A single arginine stands out on this target's binding site, the only residue there with a full positive charge, in a loop beside strands and loops that otherwise offer mostly aromatic, aliphatic and small polar side chains. The target is a DUF1850 domain-containing protein from Bacillaceae, and the binder is an 86-residue minibinder.

Target sequence: MQIYLPYNDTVFWEEKIQPHDTFYHEYLHSVELSPVREYFTVDEEFRMIATESWTKSFGAGLPYETKDHFEIVDGFFVIQDHRELEYLNILPSHLYPHSFYFGEESIDLSGELSGERIRIQVVHHE

Starting binder sequence: GVEIKTFNSVKEFLEELEEYLKDFPRIVEEVRDLDTDEEIHEAMVRVLREEYGSPLSSKLIPSLGPDGTLYVYIPKDGKIVLRIQN

Structure prediction before any mutation:
């Protein structure tokens, strides 16, 4: 799994990832000023799957959708999802702290890569 | 459901929002020459806070997504307007 800079064609960070491993990122919502977490897994075909969304409020990003099913964990609303994506597209901002987490690794994206277009992606080699 | 519209230019973005921005002429003045969604977002938040007390206005609510995309939610019409950055 990589943090890749597409405009520079540079791999900033890379680690091995296996099917069923999980990772997440957390950022400050620019208006609510509250944490948002998005959790992901990798499937048997090394596809990234968005699995959970953790928010402090339902109104901040999708104002008309009421989720019928959620849990409350540590003061977050936790909503289950299953959305395949090719990569996670991020533009870190020093105004709204943004971090990435995988296993024991933590990376301060807004501190290290502010203003840089990045992709968090899984690259599979034969 | 929520209607989502996307635009490639600040001019087209402002034209789509023209009906809603007629009550916010300082927003139009402050953002028309800005280049990035982050700059536009910060200008909108600043104007809404200074003139209307809150960036969480009941008429127009800007937010900046983790991918740097500016979203503008219009509660009255259940509409989200955004730009796709190149």
């Amino acid at each position: 799994m990589q943090i890749y800079l597409p405009y520079n064609d540079t791999v900033f960070w890379e680690e091995k990832i296996q099917p069923h491993d999980t990772f997440y990122h957390e950022y400050l919502h620019s208006v609510e000023l509250s944490p948002v977490r998005e959790y992901f897994t990798v499937d048997e075909e090394f596809r990234m799957i968005a699995t959970e969304s953790w928010t402090k409020s339902f109104g901040a990003g999708l104002p008309y959708e009421t989720k019928d099913h959620f849990e409350i964990v540590d003061g977050f609303f936790v909503i289950q999802d299953h959305r395949e994506l090719e990569y996670l597209n991020i533009l870190p901002s020093h105004l709204y702290p943004h971090s990435f987490y995988f296993g024991e690794e933590s990376i301060d994206l807004s501190g290290e890569l502010s203003g840089e277009r990045i992709r968090i992606q899984v690259v599979h080699h034969e | 459901g929520v209607e989502i519209k996307t635009f490639n230019s600040v001019k087209e973005f402002l034209e789509e929002l023209e009906e809603y921005l007629k009550d916010f002429p300082r927003i139009v003045e402050e953002v028309r020459d800005l280049d990035t969604d982050e700059e536009i977002h910060e200008a909108m938040v600043r104007v809404l806070r200074e003139e209307y007390g809150s960036p969480l206005s009941s008429k127009l609510i800007p937010s900046l997504g983790p991918d740097g995309t500016l979203y503008v939610y219009i509660p009255k019409d259940g509409k989200i307007v955004l730009r796709i950055q190149n």

The arginine is the target's Arg117. Around it lie the target's strand residues Tyr27, His29, Asn89, Ile90 and His98, and its loop residues Ser30 to Glu32, Ala60, Gly61, Leu91, Ser93, Leu95 and Tyr96.

The starting binder meets this surface with helix 3 and a strand-and-loop segment. On helix 3, Glu38 hydrogen-bonds to the target's Ser93, His41 hydrogen-bonds to and rests on Ser30, and Glu42 lies against Leu95 and hydrogen-bonds to Tyr96. Farther along the binder, Leu56 sits against the target's Val31, Leu64 pairs its backbone with Ser30 and covers Tyr96, Pro66 lies on Tyr27 with a backbone-to-backbone hydrogen bond to Leu91, and Asp67 touches Asn89 while its backbone bonds to Arg117.

Every structure and ranking below is what a structure prediction model expects, not a measurement, and real binding may differ. Each trial modifies the parent sequence, meaning the best-ranked design up to that point.

Trial 1 puts methionine in place of Ser63 and serine in place of Pro66. In the parent sequence, Ser63 on strand 2 only grazes the target's His29, Ser30, Val31 and Ala60, while Pro66 covers Tyr27 and bonds to Leu91 through its backbone. The double variant ranks far lower, and the parent sequence stays. The model finds no dependable placement for it, so there are no new contacts to compare. Serine offers less nonpolar surface to Tyr27 than proline, which may contribute, but the two substitutions are not separated.

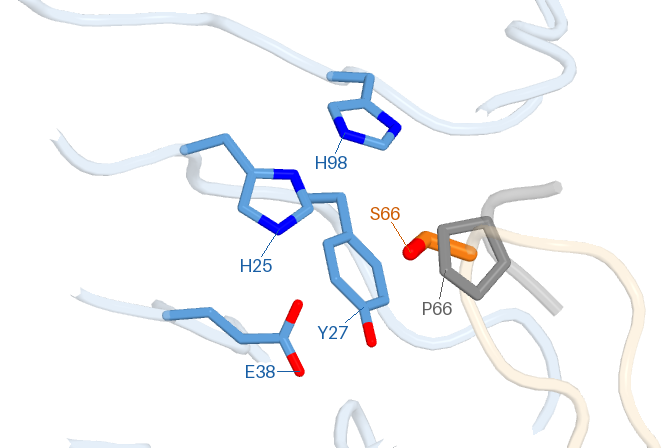
Serine in place of the binder's Pro66, with the old side chain gray, the new one orange, and the target's His25, Tyr27, Glu38 and His98 blue. The close-ups each come from a single predicted structure, whose polar contacts are dashed; a bond that most other predictions lack is treated as absent in the text.

Trial 2 puts glutamine in place of Asp67 and valine in place of Lys76. Asp67 sits in the loop touching the target's Asn89 and Arg117; Lys76, in another loop, has no lasting contact with the target. The pair is predicted to weaken binding severely and is not carried forward. The modelled complex is too uncertain to give new contacts. Glutamine lacks aspartate's negative charge, a plausible loss near Arg117, though Lys76 changes too.

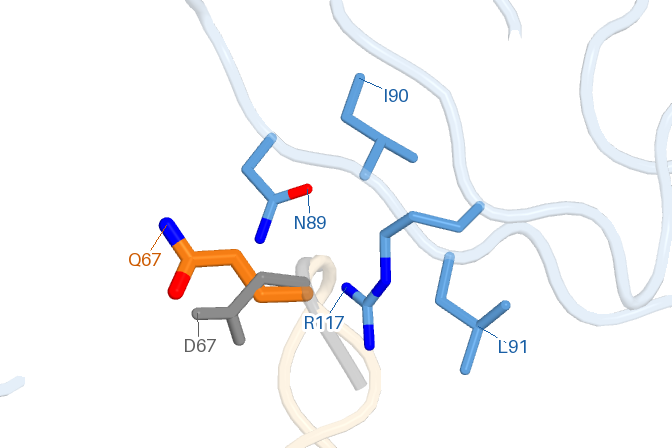
Glutamine in place of the binder's Asp67, near the target's Asn89, Ile90, Leu91 and Arg117.

Trial 3 changes Asp67 alone, to serine. The residue replaced is the same one that rests on the target's Asn89 and bonds to Arg117 through its backbone. The variant ranks far lower, so the parent sequence is unchanged. No reliable interface is predicted. Serine is smaller and uncharged, and the missing negative charge near Arg117 is again a reasonable suspect.

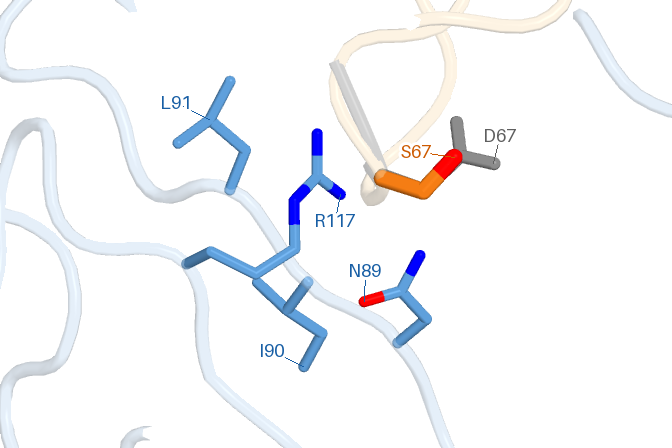
Serine in place of the binder's Asp67, near the target's Asn89, Ile90, Leu91 and Arg117.

Trial 4 puts glutamate in place of Leu56 and phenylalanine in place of Tyr73. Leu56 is a loop residue lying against the target's Val31; Tyr73, on strand 3, makes no lasting contact in this parent sequence. Predicted binding weakens drastically, and neither substitution is kept. The model cannot settle the complex, leaving the new side chains without trustworthy contacts. A charged glutamate is a poor match for nonpolar Val31, which probably matters, but the share owed to Tyr73 is unknown.

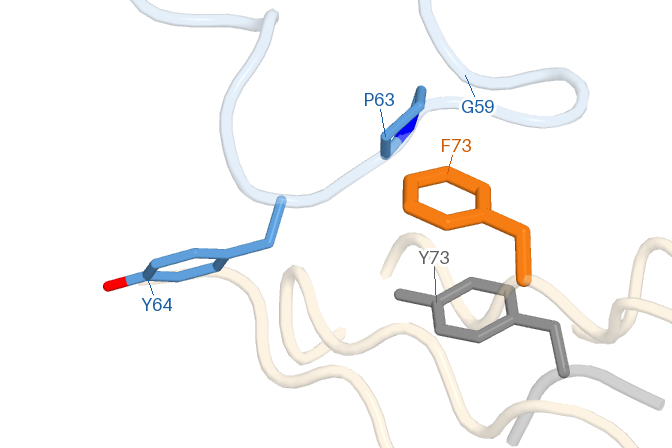
Phenylalanine in place of the binder's Tyr73, with the target's Gly59, Pro63 and Tyr64.

Trial 5 puts alanine in place of Pro66 and serine in place of Asp67. These neighbors together cover the target's Tyr27 and Asn89 and supply backbone hydrogen bonds to Leu91 and Arg117. The variant falls far down the ranking, and the parent sequence stands. Its position on the target is unresolved. Serine at 67 already ranks far lower alone in trial 3, so this result cannot show what alanine does at 66.

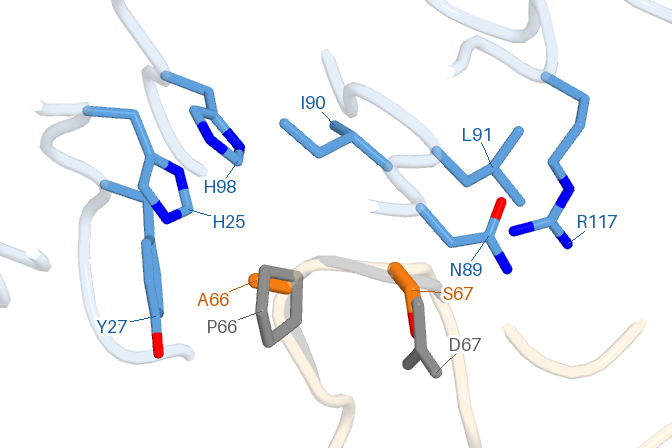
Alanine in place of Pro66 and serine in place of Asp67, laid onto the earlier design's pose, with the target's His25, Tyr27, Asn89, Ile90, Leu91, His98 and Arg117.

Trial 6 puts aspartate in place of Ile80. This strand 4 residue has only a marginal contact with the target's Pro63. The substitution ranks far lower and is dropped. No confident arrangement emerges. So slight a contact hardly explains so large a drop; a charge in place of a nonpolar strand residue may instead disturb the binder's own fold.

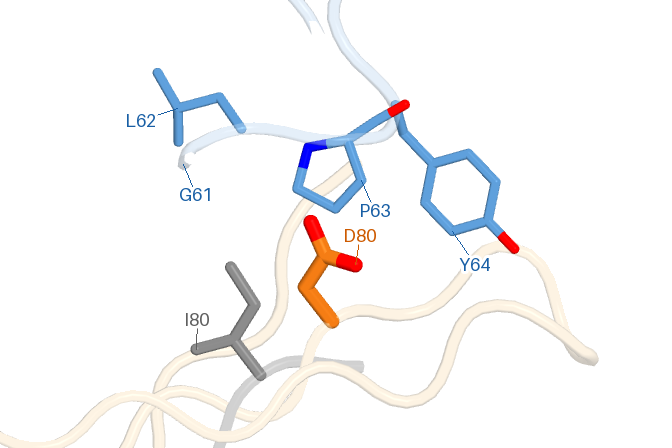
Aspartate in place of the binder's Ile80, laid onto the earlier design's pose, near the target's Gly61, Leu62, Pro63 and Tyr64.

Trial 7 puts leucine in place of Glu42 and tyrosine in place of Ser63. Glu42 lies against the target's Leu95 and hydrogen-bonds to Tyr96; Ser63 brushes His29, Ser30, Val31 and Ala60. The double variant ranks higher and becomes the parent sequence. Leu42 keeps the contact with Leu95, and Tyr63 now rests on His29. Elsewhere in the binder, His41 moves its hydrogen bond from Ser30 to Tyr96, Ile61 gains contact with Val31, and Asp67 no longer touches Asn89. The larger nonpolar and aromatic surface probably helps, though the two substitutions cannot be credited separately.

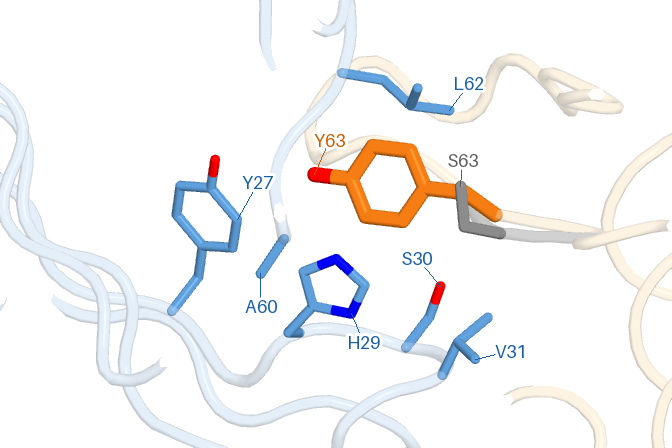
Tyrosine in place of the binder's Ser63, with the target's Tyr27, His29, Ser30, Val31, Ala60 and Leu62.

Trial 8 puts tyrosine in place of Leu64 and glutamine in place of Gly68. Leu64 covers the target's Tyr96 and gives a backbone hydrogen bond to Ser30; Gly68, on strand 3, is just within reach of Leu91. The variant is predicted to weaken binding by a wide margin, and the parent sequence holds. The predicted pose is too unsure to show what replaces the old contacts. Both new side chains are bulkier, so crowding is possible, but which one does the harm is not shown.

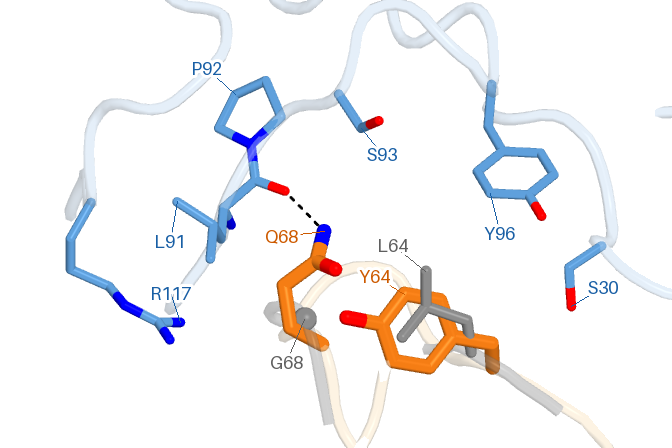
Tyrosine in place of Leu64 and glutamine in place of Gly68, near the target's Ser30, Leu91, Pro92, Ser93, Tyr96 and Arg117.

Trial 9 puts glutamine in place of Asp67, by itself, in the current parent sequence. Here Asp67 keeps its backbone hydrogen bond to the target's Arg117 but no longer rests on Asn89. The variant ranks far lower and is not adopted. The model gives no firm interface for it. Glutamine is longer than serine but equally uncharged, which fits a preference for negative charge near Arg117.

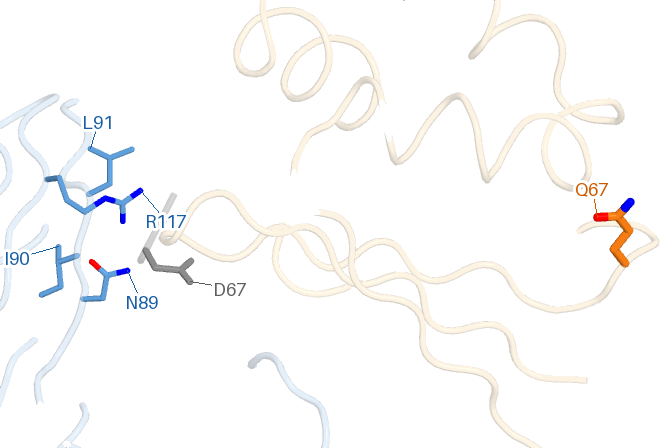
Glutamine in place of the binder's Asp67, laid onto the earlier design's pose, with the target's Asn89, Ile90, Leu91 and Arg117.

Trial 10 puts methionine in place of Val45. Val45 lies on helix 3 without a steady target contact. The substitution is predicted to strengthen binding, and the variant becomes the parent sequence. Met45 now rests on the target's Val31, which Tyr63 also reaches, while the binder's Pro55 loses its contact there. Methionine's longer nonpolar side chain plausibly allows the new contact.

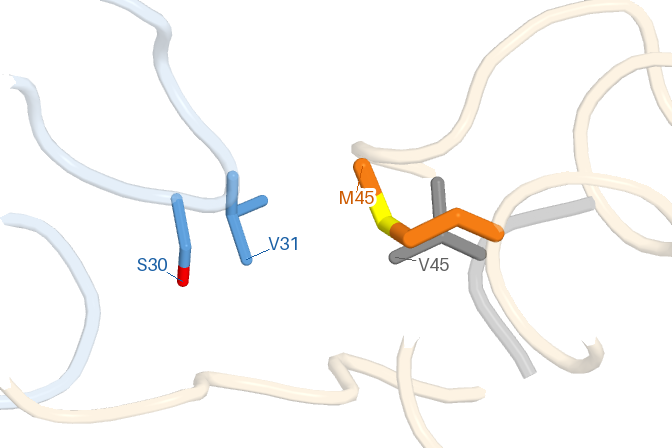
Methionine in place of the binder's Val45, near the target's Ser30 and Val31.

Trial 11 puts aspartate in place of Leu56 and serine in place of Pro62. Leu56 lies against the target's Val31 and Glu32; Pro62, on strand 2, lightly touches Ser30 and Val31. The pair ranks lower, leaving the parent sequence in place. Asp56 retains only a faint contact with Val31, Ser62 touches what proline touched, and His41 loses its packing on Ser30. A negative charge beside nonpolar Val31 and acidic Glu32 is a likely handicap, though serine's part is not isolated.

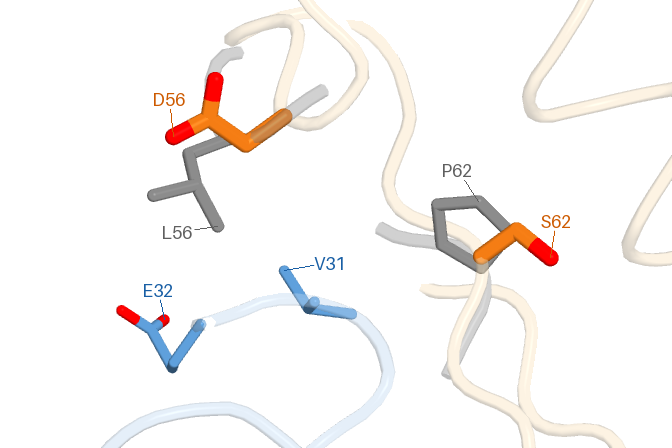
Aspartate in place of Leu56 and serine in place of Pro62, with the target's Val31 and Glu32.

Trial 12 puts glutamine in place of Tyr71 and valine in place of Lys79. These residues, on strands 3 and 4, have no steady contact with the target. The variant ranks higher and becomes the parent sequence. Neither new side chain gains a lasting contact, so the interface does not explain the improvement. An effect within the binder itself is possible, but nothing here identifies it.

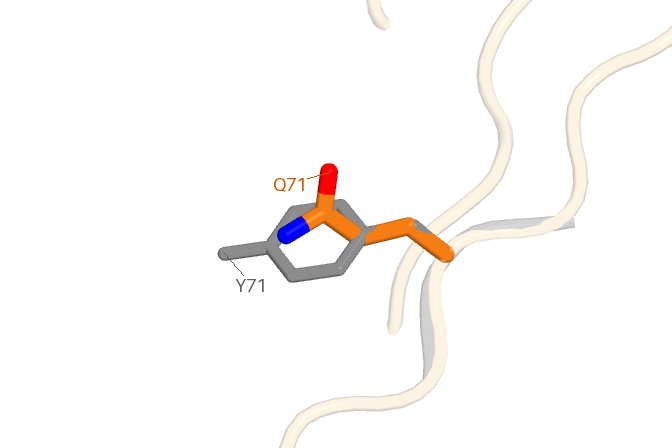
Glutamine in place of the binder's Tyr71, with no target residue close enough to be drawn.

Trial 13 puts arginine in place of Glu38 and phenylalanine in place of Met45. Glu38 hydrogen-bonds to the target's Ser93 and lies on Leu95; Met45 rests on Val31. The double variant ranks far lower, and the parent sequence remains. Arg38 still covers Leu95 but lacks the bond to Ser93, while Phe45 stays against Val31. The lost hydrogen bond is one possible cause, though the larger ring at 45 may also contribute.

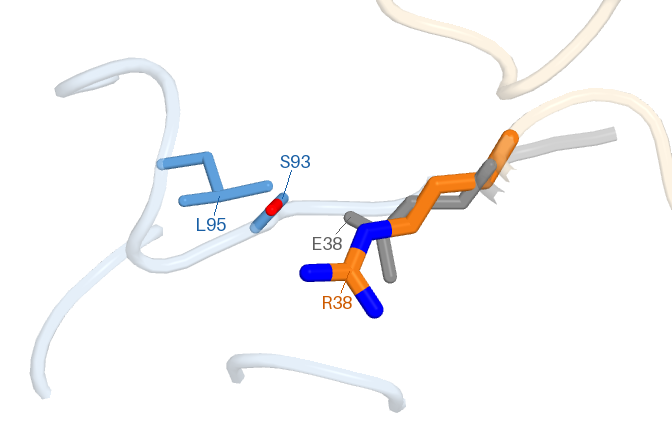
Arginine in place of the binder's Glu38, with the target's Ser93 and Leu95.

Trial 14 puts methionine in place of Tyr63 and valine in place of Pro66. Tyr63 covers the target's His29, Val31, Ala60 and Gly61; Pro66 covers Tyr27 and bonds to Leu91 through its backbone. Together they are predicted to weaken binding, and the parent sequence is retained. Yet Met63 touches the same four residues, Val66 keeps proline's contacts and adds His98, and the binder's Tyr73 gains Gly61. The contacts therefore do not explain the drop; losing an aromatic ring beside His29 is one possibility.

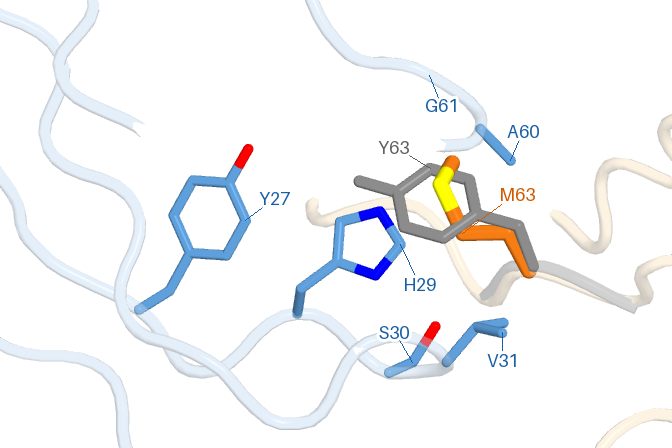
Methionine in place of the binder's Tyr63, near the target's Tyr27, His29, Ser30, Val31, Ala60 and Gly61.

Trial 15 puts valine in place of Met45, whose side chain rests on the target's Val31. The variant ranks level with the parent sequence, which is kept. Val45 has no steady target contact. In this version of the binder, then, methionine's extra reach seems to add little to predicted binding.

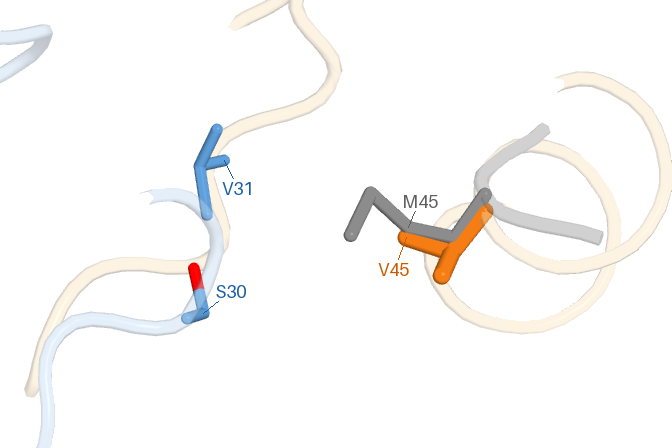
Valine in place of the binder's Met45, near the target's Ser30 and Val31.

Trial 16 puts leucine in place of Met45 and alanine in place of Gly65. Met45 touches the target's Val31, while Gly65, on strand 2, has no lasting contact. The ranking is essentially unchanged, and the parent sequence carries on. Leu45 makes only light contact with Ser30 and Tyr96, and Ala65 makes none that lasts. Leucine is also nonpolar, so position 45 may tolerate several such side chains, unless the two substitutions offset each other.

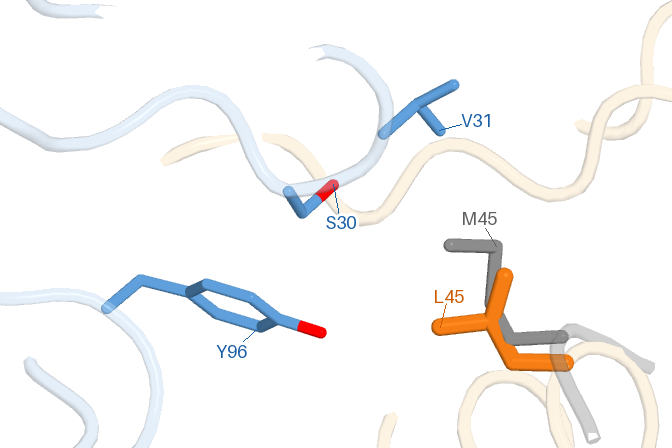
Leucine in place of the binder's Met45, with the target's Ser30, Val31 and Tyr96.

Trial 17 puts phenylalanine in place of Ile61 and valine in place of Pro66. Ile61, on strand 2, rests on the target's Val31; Pro66 has its usual contacts with Tyr27 and Leu91. The variant ranks lower and is set aside. Phe61 spreads over His29, Val31 and Glu32, Val66 keeps proline's contacts and adds His98, and Asp67 regains Asn89, but Leu64 loses Tyr96. The bulkier ring may displace that leucine contact, though valine at 66 could also play a part.

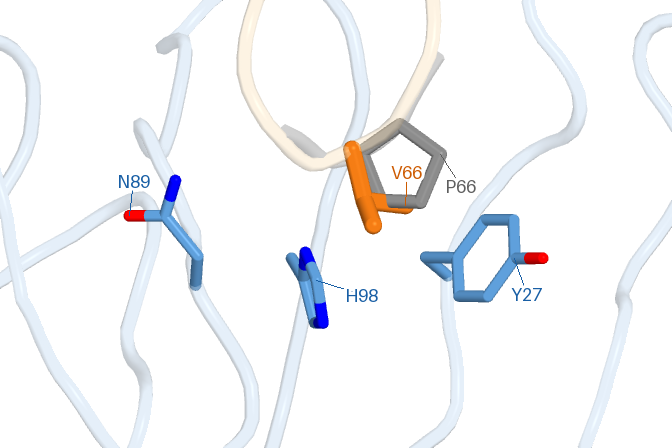
Valine in place of the binder's Pro66, with the target's Tyr27, Asn89 and His98.

Trial 18 puts isoleucine in place of Tyr63 and serine in place of Leu64. Tyr63 covers the target's His29, Val31, Ala60 and Gly61; Leu64 covers Tyr96 and bonds to Ser30 through its backbone. Predicted binding weakens greatly, and the parent sequence is untouched. No dependable contacts can be read from the model. Both substitutions shrink the side chain, and the lost coverage is a likely factor, without showing which position matters more.

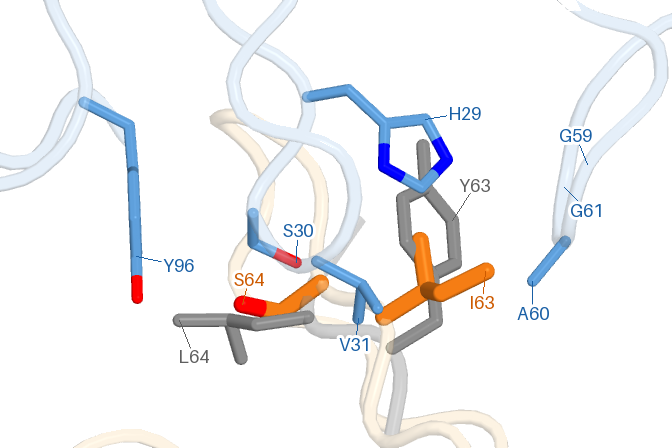
Isoleucine in place of Tyr63 and serine in place of Leu64, laid onto the earlier design's pose, with the target's His29, Ser30, Val31, Gly59, Ala60, Gly61 and Tyr96.

The best-ranked design overall is the parent sequence established in trial 12. It carries Leu42, Met45, Tyr63, Gln71 and Val79, ranks far higher than the starting binder, and has a confidently predicted interface.

Final binder sequence: GVEIKTFNSVKEFLEELEEYLKDFPRIVEEVRDLDTDEEIHLAMMRVLREEYGSPLSSKLIPYLGPDGTLQVYIPKDGVIVLRIQN

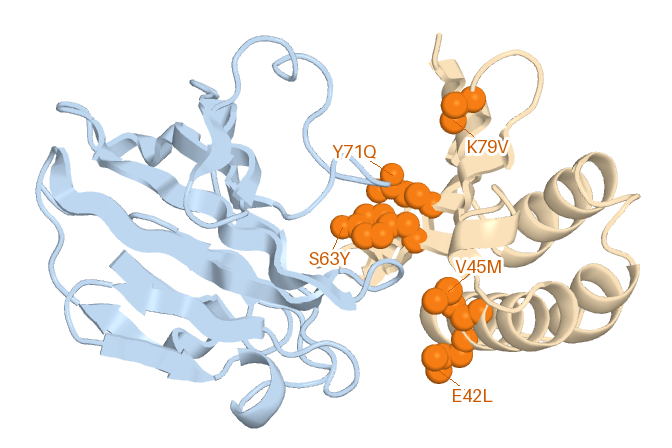
The whole final complex, with the target pale blue, the binder pale orange, and the side chains that differ from the start shown as orange spheres.

For this target, the predictions favor a binder with a nonpolar patch around the target's Val31, framed by a few well-placed polar contacts. At binder position 56, leucine suits Val31; both acidic replacements rank lower, although each comes with a second substitution. Position 45 appears tolerant: methionine helps when introduced, but valine later ranks level with it, as does leucine alongside alanine at 65. Phenylalanine there is tested only with arginine at 38, so its own effect is open.

Tyrosine at 63 fits the surface formed by the target's His29, Val31, Ala60 and Gly61, and leucine at 42 fits Leu95. They arrive together, so their shares of the gain are unknown. Keeping leucine at 64, against the target's Tyr96, and isoleucine at 61, against Val31, is the safer choice, since every variant at either position ranks lower, always in company with another substitution. The same caution applies to proline at 66, over Tyr27, and to glutamate at 38, which bonds to Ser93.

The clearest single-position lesson is aspartate at 67, beside the target's Arg117: serine and glutamine each rank far lower when tested alone. A negative charge seems to be wanted there, while contact with Asn89 appears dispensable. Away from the interface, aspartate in place of Ile80 is also best avoided, and the gain from Gln71 and Val79 is a reminder that residues without target contacts can still affect predicted binding.